Side-chain replacements in a minibinder against a ParB/Sulfiredoxin domain-containing protein

The target is a ParB/Sulfiredoxin domain-containing protein from Candidatus Campbellbacteria.

Target sequence, possibly a single domain: MNNTYRPEFIKNSGLDFNWNKSKIWELKNIPIEDISVSEIEWQLDLLFWHDGDKKYCVSPRNVLIDIEKYPKHKDRIFTADTDFPIDLMRNLEGKLEILDGLHRLCRLVIEGRKEVKVRKISRDLIPMLID

Starting binder sequence: MSEEETYKYKITLTIPGSKKEELDDVEVVIEELSPNMLRLKFKGKDGKEKTAIGFVQAGDKSRLKAVMMQYDRKRKRKEPRSATFDLVSAEEEE

This is the structural model for those sequences.
């Protein structure tokens, strides 16, 4: 049996679904807004990323402060297209959580942006956006 | 409007080839971007102004780990590279 460990912050978010990114990207008529980076930067400290075989042990902030150690993340951050807004949805605690765009957020951080362009996607749309 | 502060740091820059470059007693202008992130402006050895994004925990500015875009001559483009800022302390005399 293939077991996949998921951290508590993922399981408890209420957003641990099999997201279909193509359906999210195809969403229309979702307003693009500017928000303070401080509203979503807390996610830079979540151990969402991996280090080789060790899963969920590297945070985006760890990558940013030691960028040479993480060449694949470095490349994705450097090449991220910041013309696309970051897609957000409120979690069960009411905080805005990133559905798509964490590498783009890291790129915007390196650029020193105080504000970021986002789309706030309603939880009502979840059934349309999962496999 | 943001408030800017100036501190003196020893800066360690990561440069191409896994090498490090140190700059002593550098004046760094600090602007707060968020409670945990700072914009750090300073002059490099070439006299040109450089900008890094530093990360702080609980307001502690004594040692900042940072990221900045640096020009890579072999690749002929800017790339992100890490840096460390160590606050310069005055030595006490007996």
């Amino acid at each position: 049996m293939n077991n996949t460990y998921r951290p508590e912050f993922i399981k408890n978010s209420g957003l641990d679904f099999n997201w279909n990114k193509s359906k999210i990207w195809e969403l229309k008529n979702i307003p693009i807004e500017d928000i303070s980076v401080s509203e979503i930067e807390w996610q830079l400290d979540l151990l969402f990323w991996h280090d080789g075989d060790k899963k969920y042990c590297v945070s985006p902030r760890n990558v940013l402060i030691d960028i040479e150690k993480y060449p694949k993340h470095k490349d994705r951050i450097f090449t991220a297209d910041t013309d696309f807004p970051i897609d957000l949805m409120r979690n069960l605690e009411g905080k805005l959580e990133i559905l798509d765009g964490l590498h783009r957020l890291c790129r915007l951080v390196i650029e020193g942006r105080k504000e970021v362009k986002v789309r706030k996607i309603s939880r009502d749309l979840i059934p349309m956006l999962i496999d | 409007m943001s408030e800017e502060e100036t501190y003196k740091y020893k800066i360690t820059l990561t440069i191409p080839g896994s090498k490090k470059e140190e700059l002593d007693d550098v004046e760094v202008v600090i602007e707060e971007l968020s409670p945990n992130m700072l914009r750090l402006k300073f002059k490099g050895k070439d006299g040109k102004e450089k900008t890094a994004i530093g990360f702080v925990q609980a307001g502690d500015k004594s040692r900042l780990k940072a990221v900045m875009m640096q020009y890579d001559r072999k690749r002929k483009r800017k790339e992100p590279r890490s840096a460390t800022f160590d606050l310069v302390s005055a030595e006490e005399e007996e």

Every structure and outcome here is a computed prediction, and none is a measurement.

Round 1 makes three replacements in the binder: I to K at position 15, I to V at position 30 and K to T at position 41. The set is predicted to be harmless. None of these strand positions holds a steady target contact before or after, which may explain the indifference, although binder F55 loses its contact with target R61. The starting sequence remains the working design.

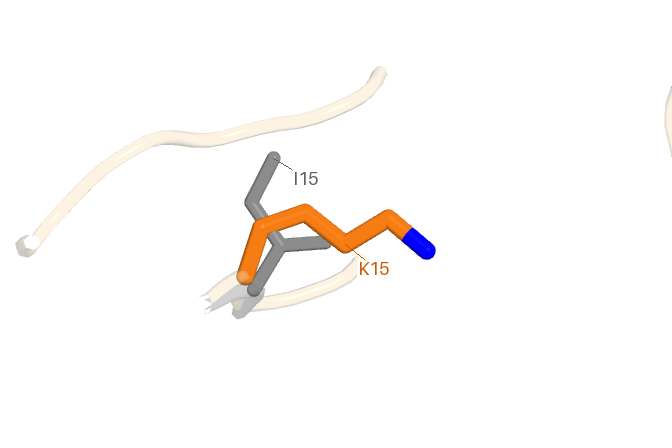
I to K at position 15, with no target residue near enough to draw; close-ups show old side chains in gray, new ones in orange and target residues in blue. The close-ups each come from a single predicted structure, whose polar contacts are dashed; the description keeps to bonds found in a majority of the models.

Round 2 tries P to Y at position 35, F to E at position 55 and P to D at position 80. The predicted effect is strongly negative, and the set is dropped. The variant cannot be placed reliably on the target, leaving only the old contacts as clues. Binder F55 lies against target R61, L64, I65 and V109, and binder P80 against target I67, K74, F78 and I110. Burying acids on these largely nonpolar patches is probably costly.

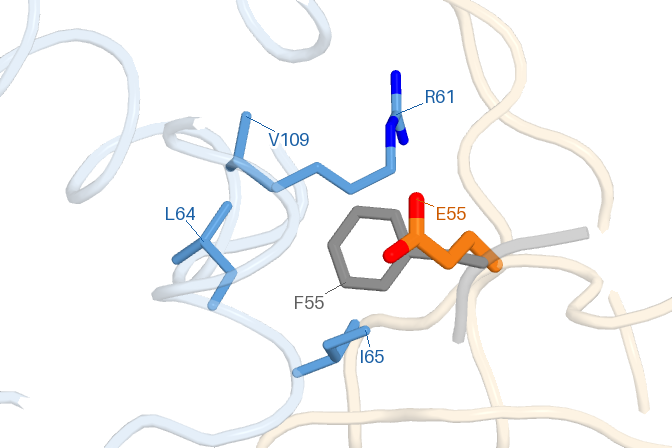
F to E at position 55, overlaid on the earlier pose, with target R61, L64, I65 and V109.

Round 3 brings P to D at position 35, N to T at position 36 and P to F at position 80. The modelled interface improves, and all three enter the working design. Binder F80 keeps the proline's partners and also reaches target I77, suggesting that the ring fills this patch better. In the binder's loop, D35 has no steady contact, but T36 hydrogen bonds to target E41 and R61, which the asparagine only grazes. Either site could account for the gain, which comes despite some lost contacts elsewhere.

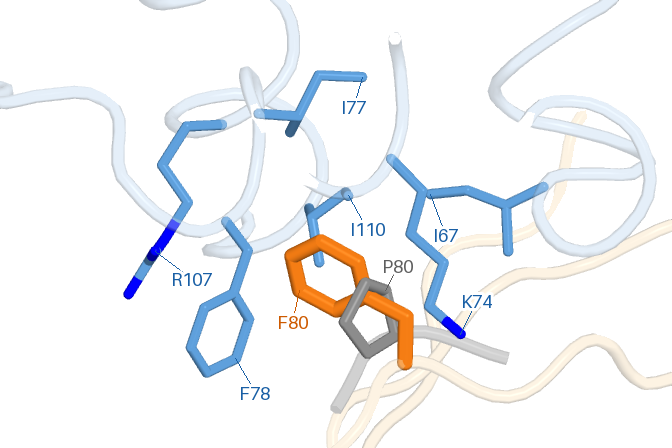
P to F at position 80, with target I67, K74, I77, F78, R107 and I110.

Round 4 tests S to Q at position 2, D to K at position 35 and F to W at position 80. This variant is predicted to bind much more weakly and is set aside. The first two positions hardly engage the target. Binder W80 gains target R107 but loses K74 and I77, while binder I53 and V67 each give up a nonpolar partner. The larger ring may fit poorly enough to disturb the surrounding packing.

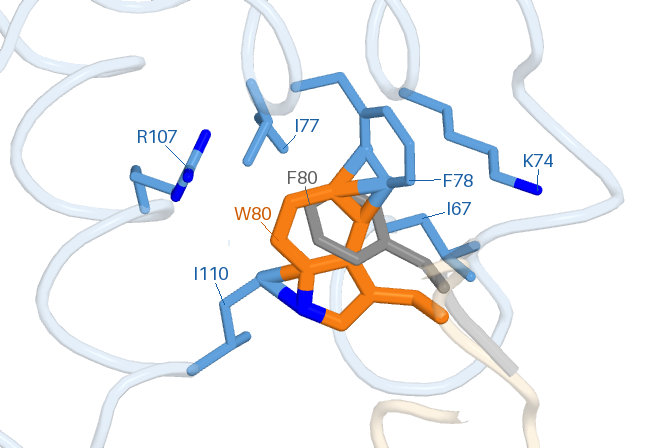
F to W at position 80, among target I67, K74, I77, F78, R107 and I110.

Round 5 combines T to N at position 14, S to A at position 34 and M to I at position 37. The combination is predicted to be helpful and is carried forward. Binder A34 trades the serine's hydrogen bond to target E41 for packing against target V37 and S38, and E41 now bonds to the backbone of binder D35 and T36. The loop may therefore sit better, even with D35 near a like charge. Binder I37 retains the contact with target V109, and binder N14 just brushes target E68.

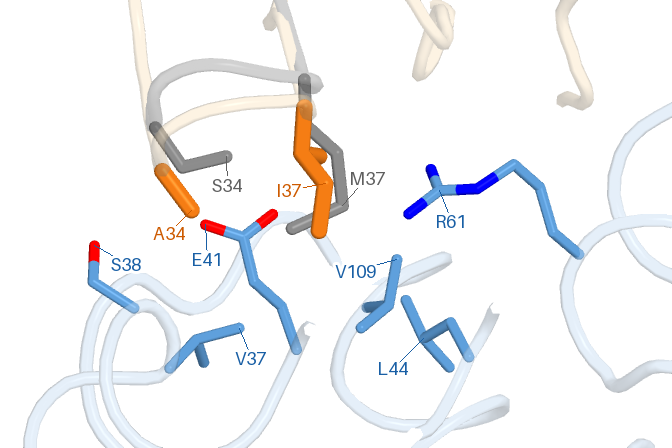
M to I at position 37 and S to A at position 34, with target V37, S38, E41 and V109.

Round 6 introduces V to S at position 67, F to E at position 80 and S to V at position 82. The modelled interface deteriorates sharply, so the working design stands. Binder S67 loses the valine's packing against target I67 and I110, and binder E80 retains only target I67 and F78. Binder V82 makes none of the serine's hydrogen bonds to target E68 and the I67 backbone. Both the nonpolar and the polar losses plausibly contribute.

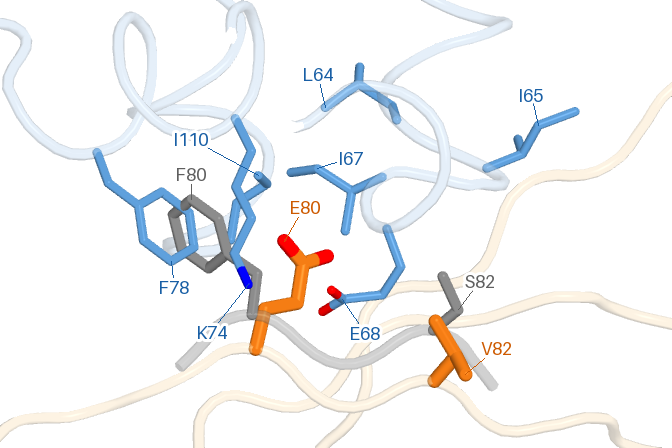
F to E at position 80 and S to V at position 82, with target I67, E68, K74, F78 and I110.

Round 7 makes E to A at position 31, L to Q at position 33 and E to N at position 79. These replacements are predicted to impair binding severely and are discarded. Salt bridges from binder E31 to target K114 and from binder E79 to target K74 disappear, as does the leucine's packing against target G112 and K114. A new bridge from binder K78 to target E111 apparently cannot compensate.

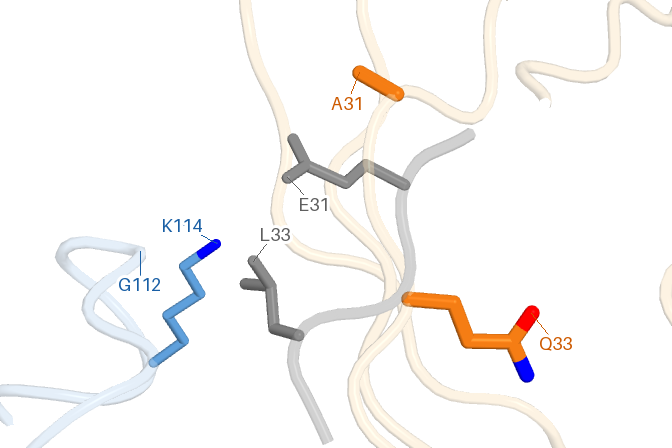
L to Q at position 33 and E to A at position 31, beside target G112 and K114.

Round 8 tries I to F at position 53, M to I at position 69 and S to H at position 82. The set is predicted to be very harmful and is not kept. No dependable complex emerges. In the working design, binder I53 rests against target V109, I110 and G112, and binder S82 bonds to target I67 and E68, so rings may be too bulky at either site.

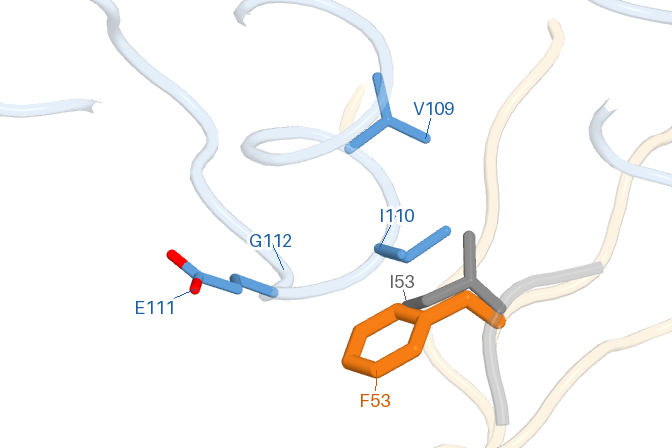
I to F at position 53, with target V109, I110, E111 and G112.

Round 9 tests N to Q at position 14, K to P at position 65 and S to D at position 82. The predicted effect is negative, and the working design is unchanged. Binder D82 still bonds to the target backbone, but brings its charge close to target D66. Binder P65 preserves the contact with target I65, although proline generally suits a strand poorly, and binder Q14 has no steady partner. Repulsion or strand strain could outweigh a new salt bridge between binder R81 and target E68.

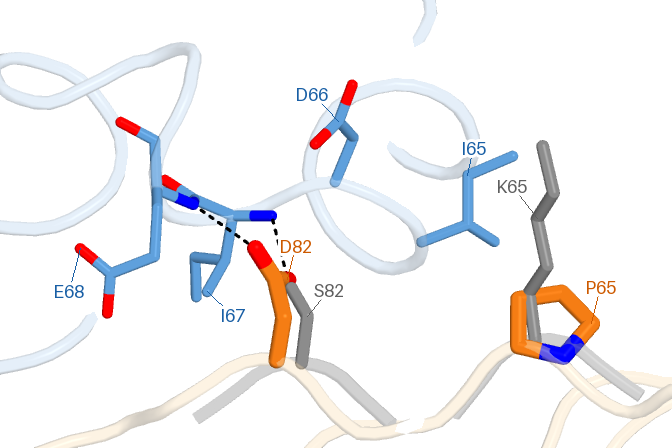
S to D at position 82 and K to P at position 65, with target I65, D66, I67 and E68.

Round 10 brings A to K at position 34, K to F at position 78 and S to Q at position 82. The variant is predicted to bind far more weakly and is dropped. Its placement is too uncertain to show new contacts. Binder A34 and S82 are both small residues lying against the target, where longer side chains may lack room.

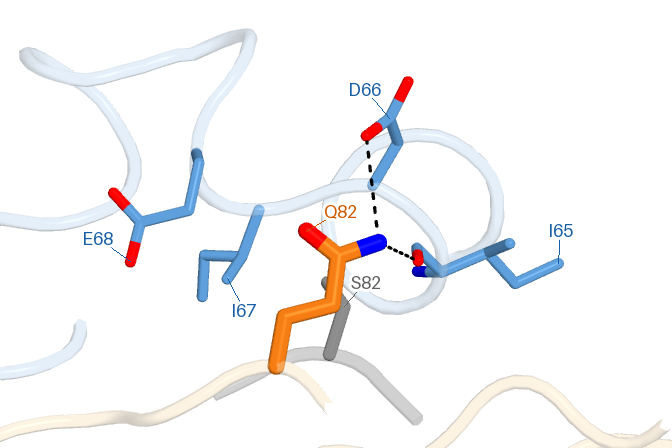
S to Q at position 82, beside target I65, D66, I67 and E68.

Round 11 combines T to K at position 36, I to H at position 37 and M to Q at position 69. The modelled interface deteriorates, and none is retained. Each gains something: binder K36 a salt bridge to target D45, binder H37 a hydrogen bond to target E41, and binder Q69 packing against target I110. However, the threonine's side-chain bonds to target E41 and R61 vanish, along with the packing of binder A34 and the bond from binder S82 to the target I67 backbone. The new contacts seem worth less than those lost.

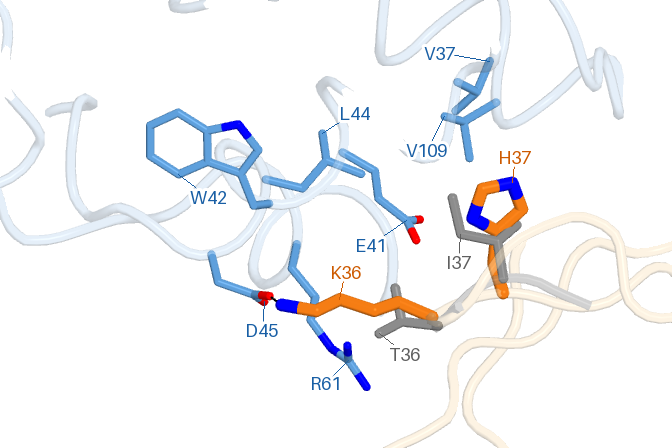
T to K at position 36 and I to H at position 37, with target E41, D45, R61 and V109.

Round 12 makes N to T at position 14, A to S at position 34 and F to P at position 80. Restoring these starting residues is predicted to be harmful, so the working design stays. Binder S34 regains its bond to target E41 while the backbone bonds from binder D35 and T36 disappear, hinting that the two arrangements compete. Binder P80 lacks the ring's contacts with target I77 and I110. Added packing by binder T14 and M69 does not appear to make up the difference.

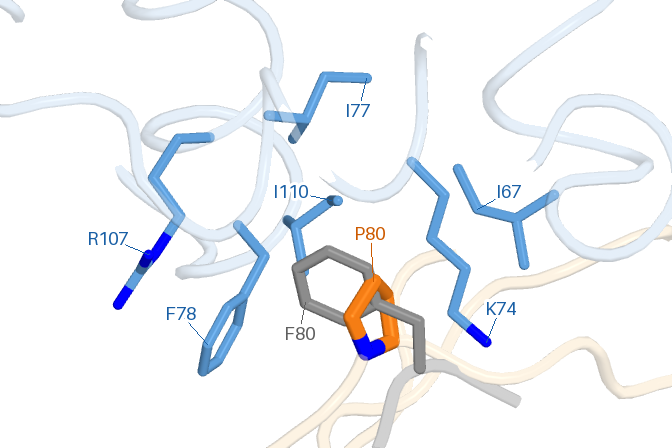
F to P at position 80, with target I67, K74, I77, F78, R107 and I110.

Round 13 introduces L to S at position 33, K to R at position 78 and R to H at position 81. The predicted effect is strongly negative, and the set is rejected. The variant finds no convincing position on the target. Since binder K78 and R81 only skim the surface, the likeliest cause is removing the leucine that covers target G112 and K114, though this round does not isolate it.

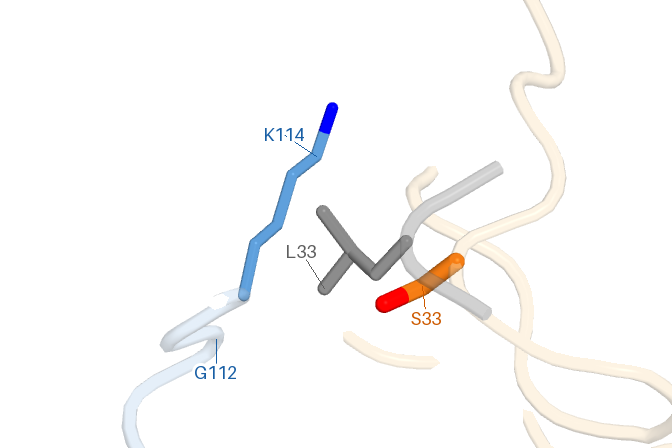
L to S at position 33, beside target G112 and K114.

Round 14 tries E to R at position 31, L to I at position 33 and A to V at position 34. Together they are predicted to impair binding greatly and are left behind. Reversing the charge at position 31 removes the salt bridge to target K114, whereas binder I33 keeps the leucine's partners. Binder V34 touches target S38 but no longer V37, and the loop's backbone bonds to target E41 are lost, perhaps because the branched side chain pushes the loop away.

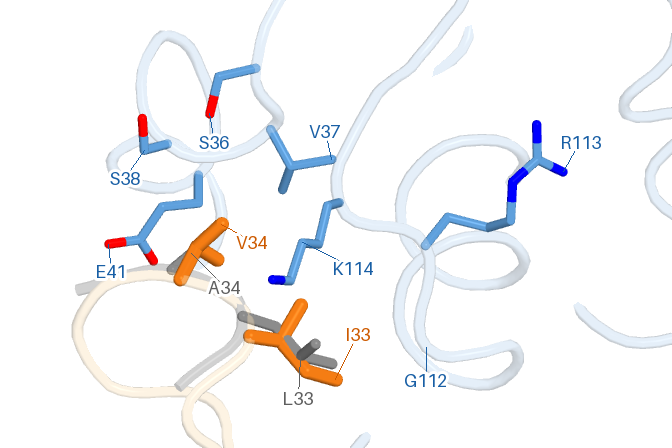
L to I at position 33 and A to V at position 34, with target V37, S38, E41, G112 and K114.

Round 15 tests M to S at position 1, I to V at position 11 and I to L at position 15. The variant is predicted to bind more tightly and becomes the working design. None of these residues steadily touches the target before or after, so their contacts do not explain the result. Binder N14, on the same strand as positions 11 and 15, gains a hydrogen bond to target E68, which may reflect an indirect adjustment.

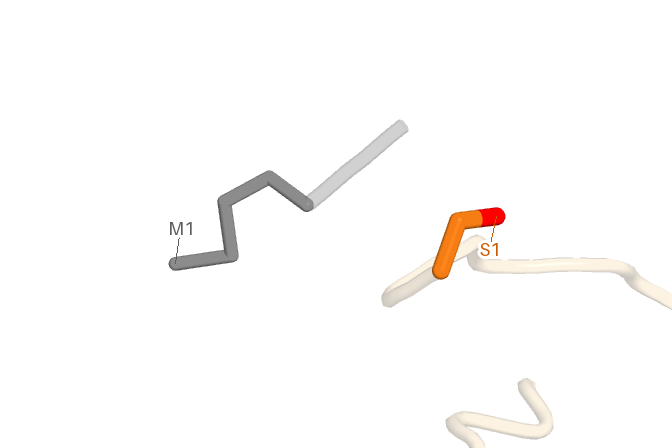
M to S at position 1, with the old binder overlaid on the new pose and no target residue near enough to draw.

Round 16 brings E to Y at position 32, L to I at position 33 and K to E at position 65. The predicted effect is neutral, and the working design is kept. Position 32 still only grazes target K114, and binder I33 preserves the leucine's packing, making it an unlikely culprit in round 14. Binder E65 lies against target I65 just as the lysine does, suggesting that this contact depends more on the carbon chain than on its charge.

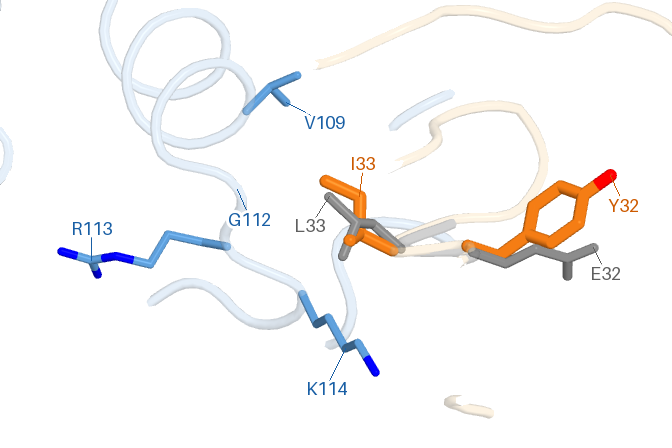
L to I at position 33 and E to Y at position 32, with target V109, G112, R113 and K114.

Round 17 combines A to H at position 34, I to Y at position 53 and V to L at position 67. The combination is predicted to be very harmful and is discarded. There is no trustworthy arrangement to inspect, but all three replacements enlarge side chains already in contact, at target V37 and S38 or around target I110. Crowding is a reasonable inference.

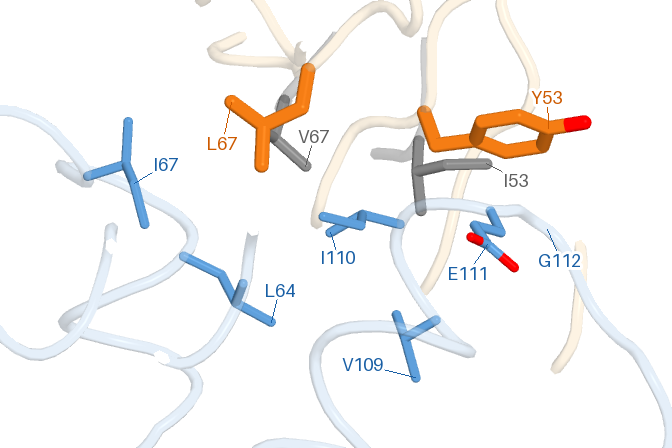
I to Y at position 53 and V to L at position 67, with target L64, I67, V109, I110 and G112.

Round 18 makes N to F at position 14, L to K at position 33 and A to G at position 34. The variant is predicted to bind much more weakly and is not adopted. Its position on the target is unresolved, so chemistry can only suggest reasons. Phenylalanine cannot supply the asparagine's hydrogen bond to target E68, lysine would bring a positive charge toward target K114, and glycine lacks the methyl group that meets target V37 and S38.

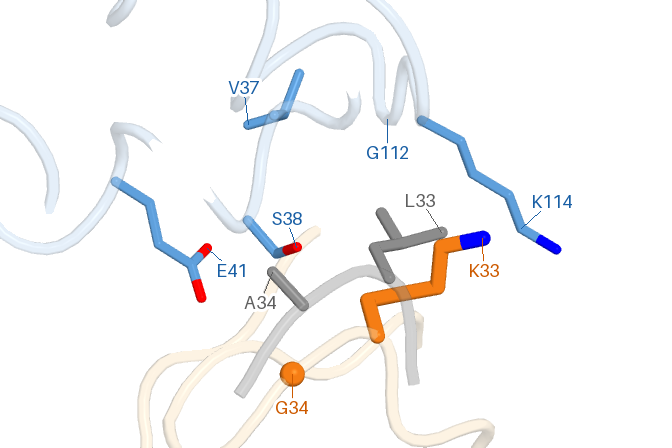
L to K at position 33 and A to G at position 34, with target V37, S38, E41, G112 and K114.

The best design overall comes from round 15 and carries the replacements of rounds 3, 5 and 15. It is predicted to bind far more tightly than the starting design, and its interface is modelled with confidence.

Final binder sequence: SSEEETYKYKVTLNLPGSKKEELDDVEVVIEELADTILRLKFKGKDGKEKTAIGFVQAGDKSRLKAVMMQYDRKRKRKEFRSATFDLVSAEEEE

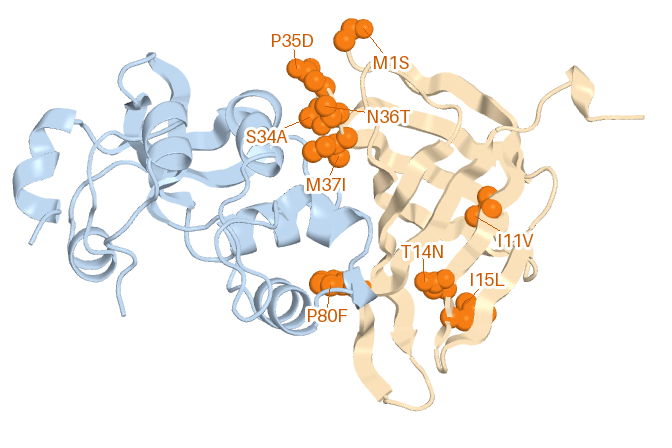
The whole final complex, with the target in pale blue, the binder in pale orange and side chains that differ from the start as orange spheres.

Against this target, the predictions favor a closely fitted nonpolar core. Binder F80 covers the patch around target I67, I77, F78 and I110, while binder I37, I53, F55 and V67 together cover target L64, I65, V109 and I110. Beside this core, they favor leucine or isoleucine at position 33 against target G112 and K114, and alanine at position 34 against target V37 and S38.

Around those contacts, the favored design uses short polar side chains: binder T36 for target E41 and R61, and binder N14 and S82 for target E68. Acids at binder positions 31 and 79 pair with target K114 and K74, respectively.

The predictions disfavor sets that put acids at positions 55 or 80, tryptophan or proline at 80, aromatic rings at 53, polar residues at 33, or larger side chains at 34 or 82, as well as sets that remove the salt bridges to the target's lysines. Because every round changes several residues together, each of these preferences remains an inference.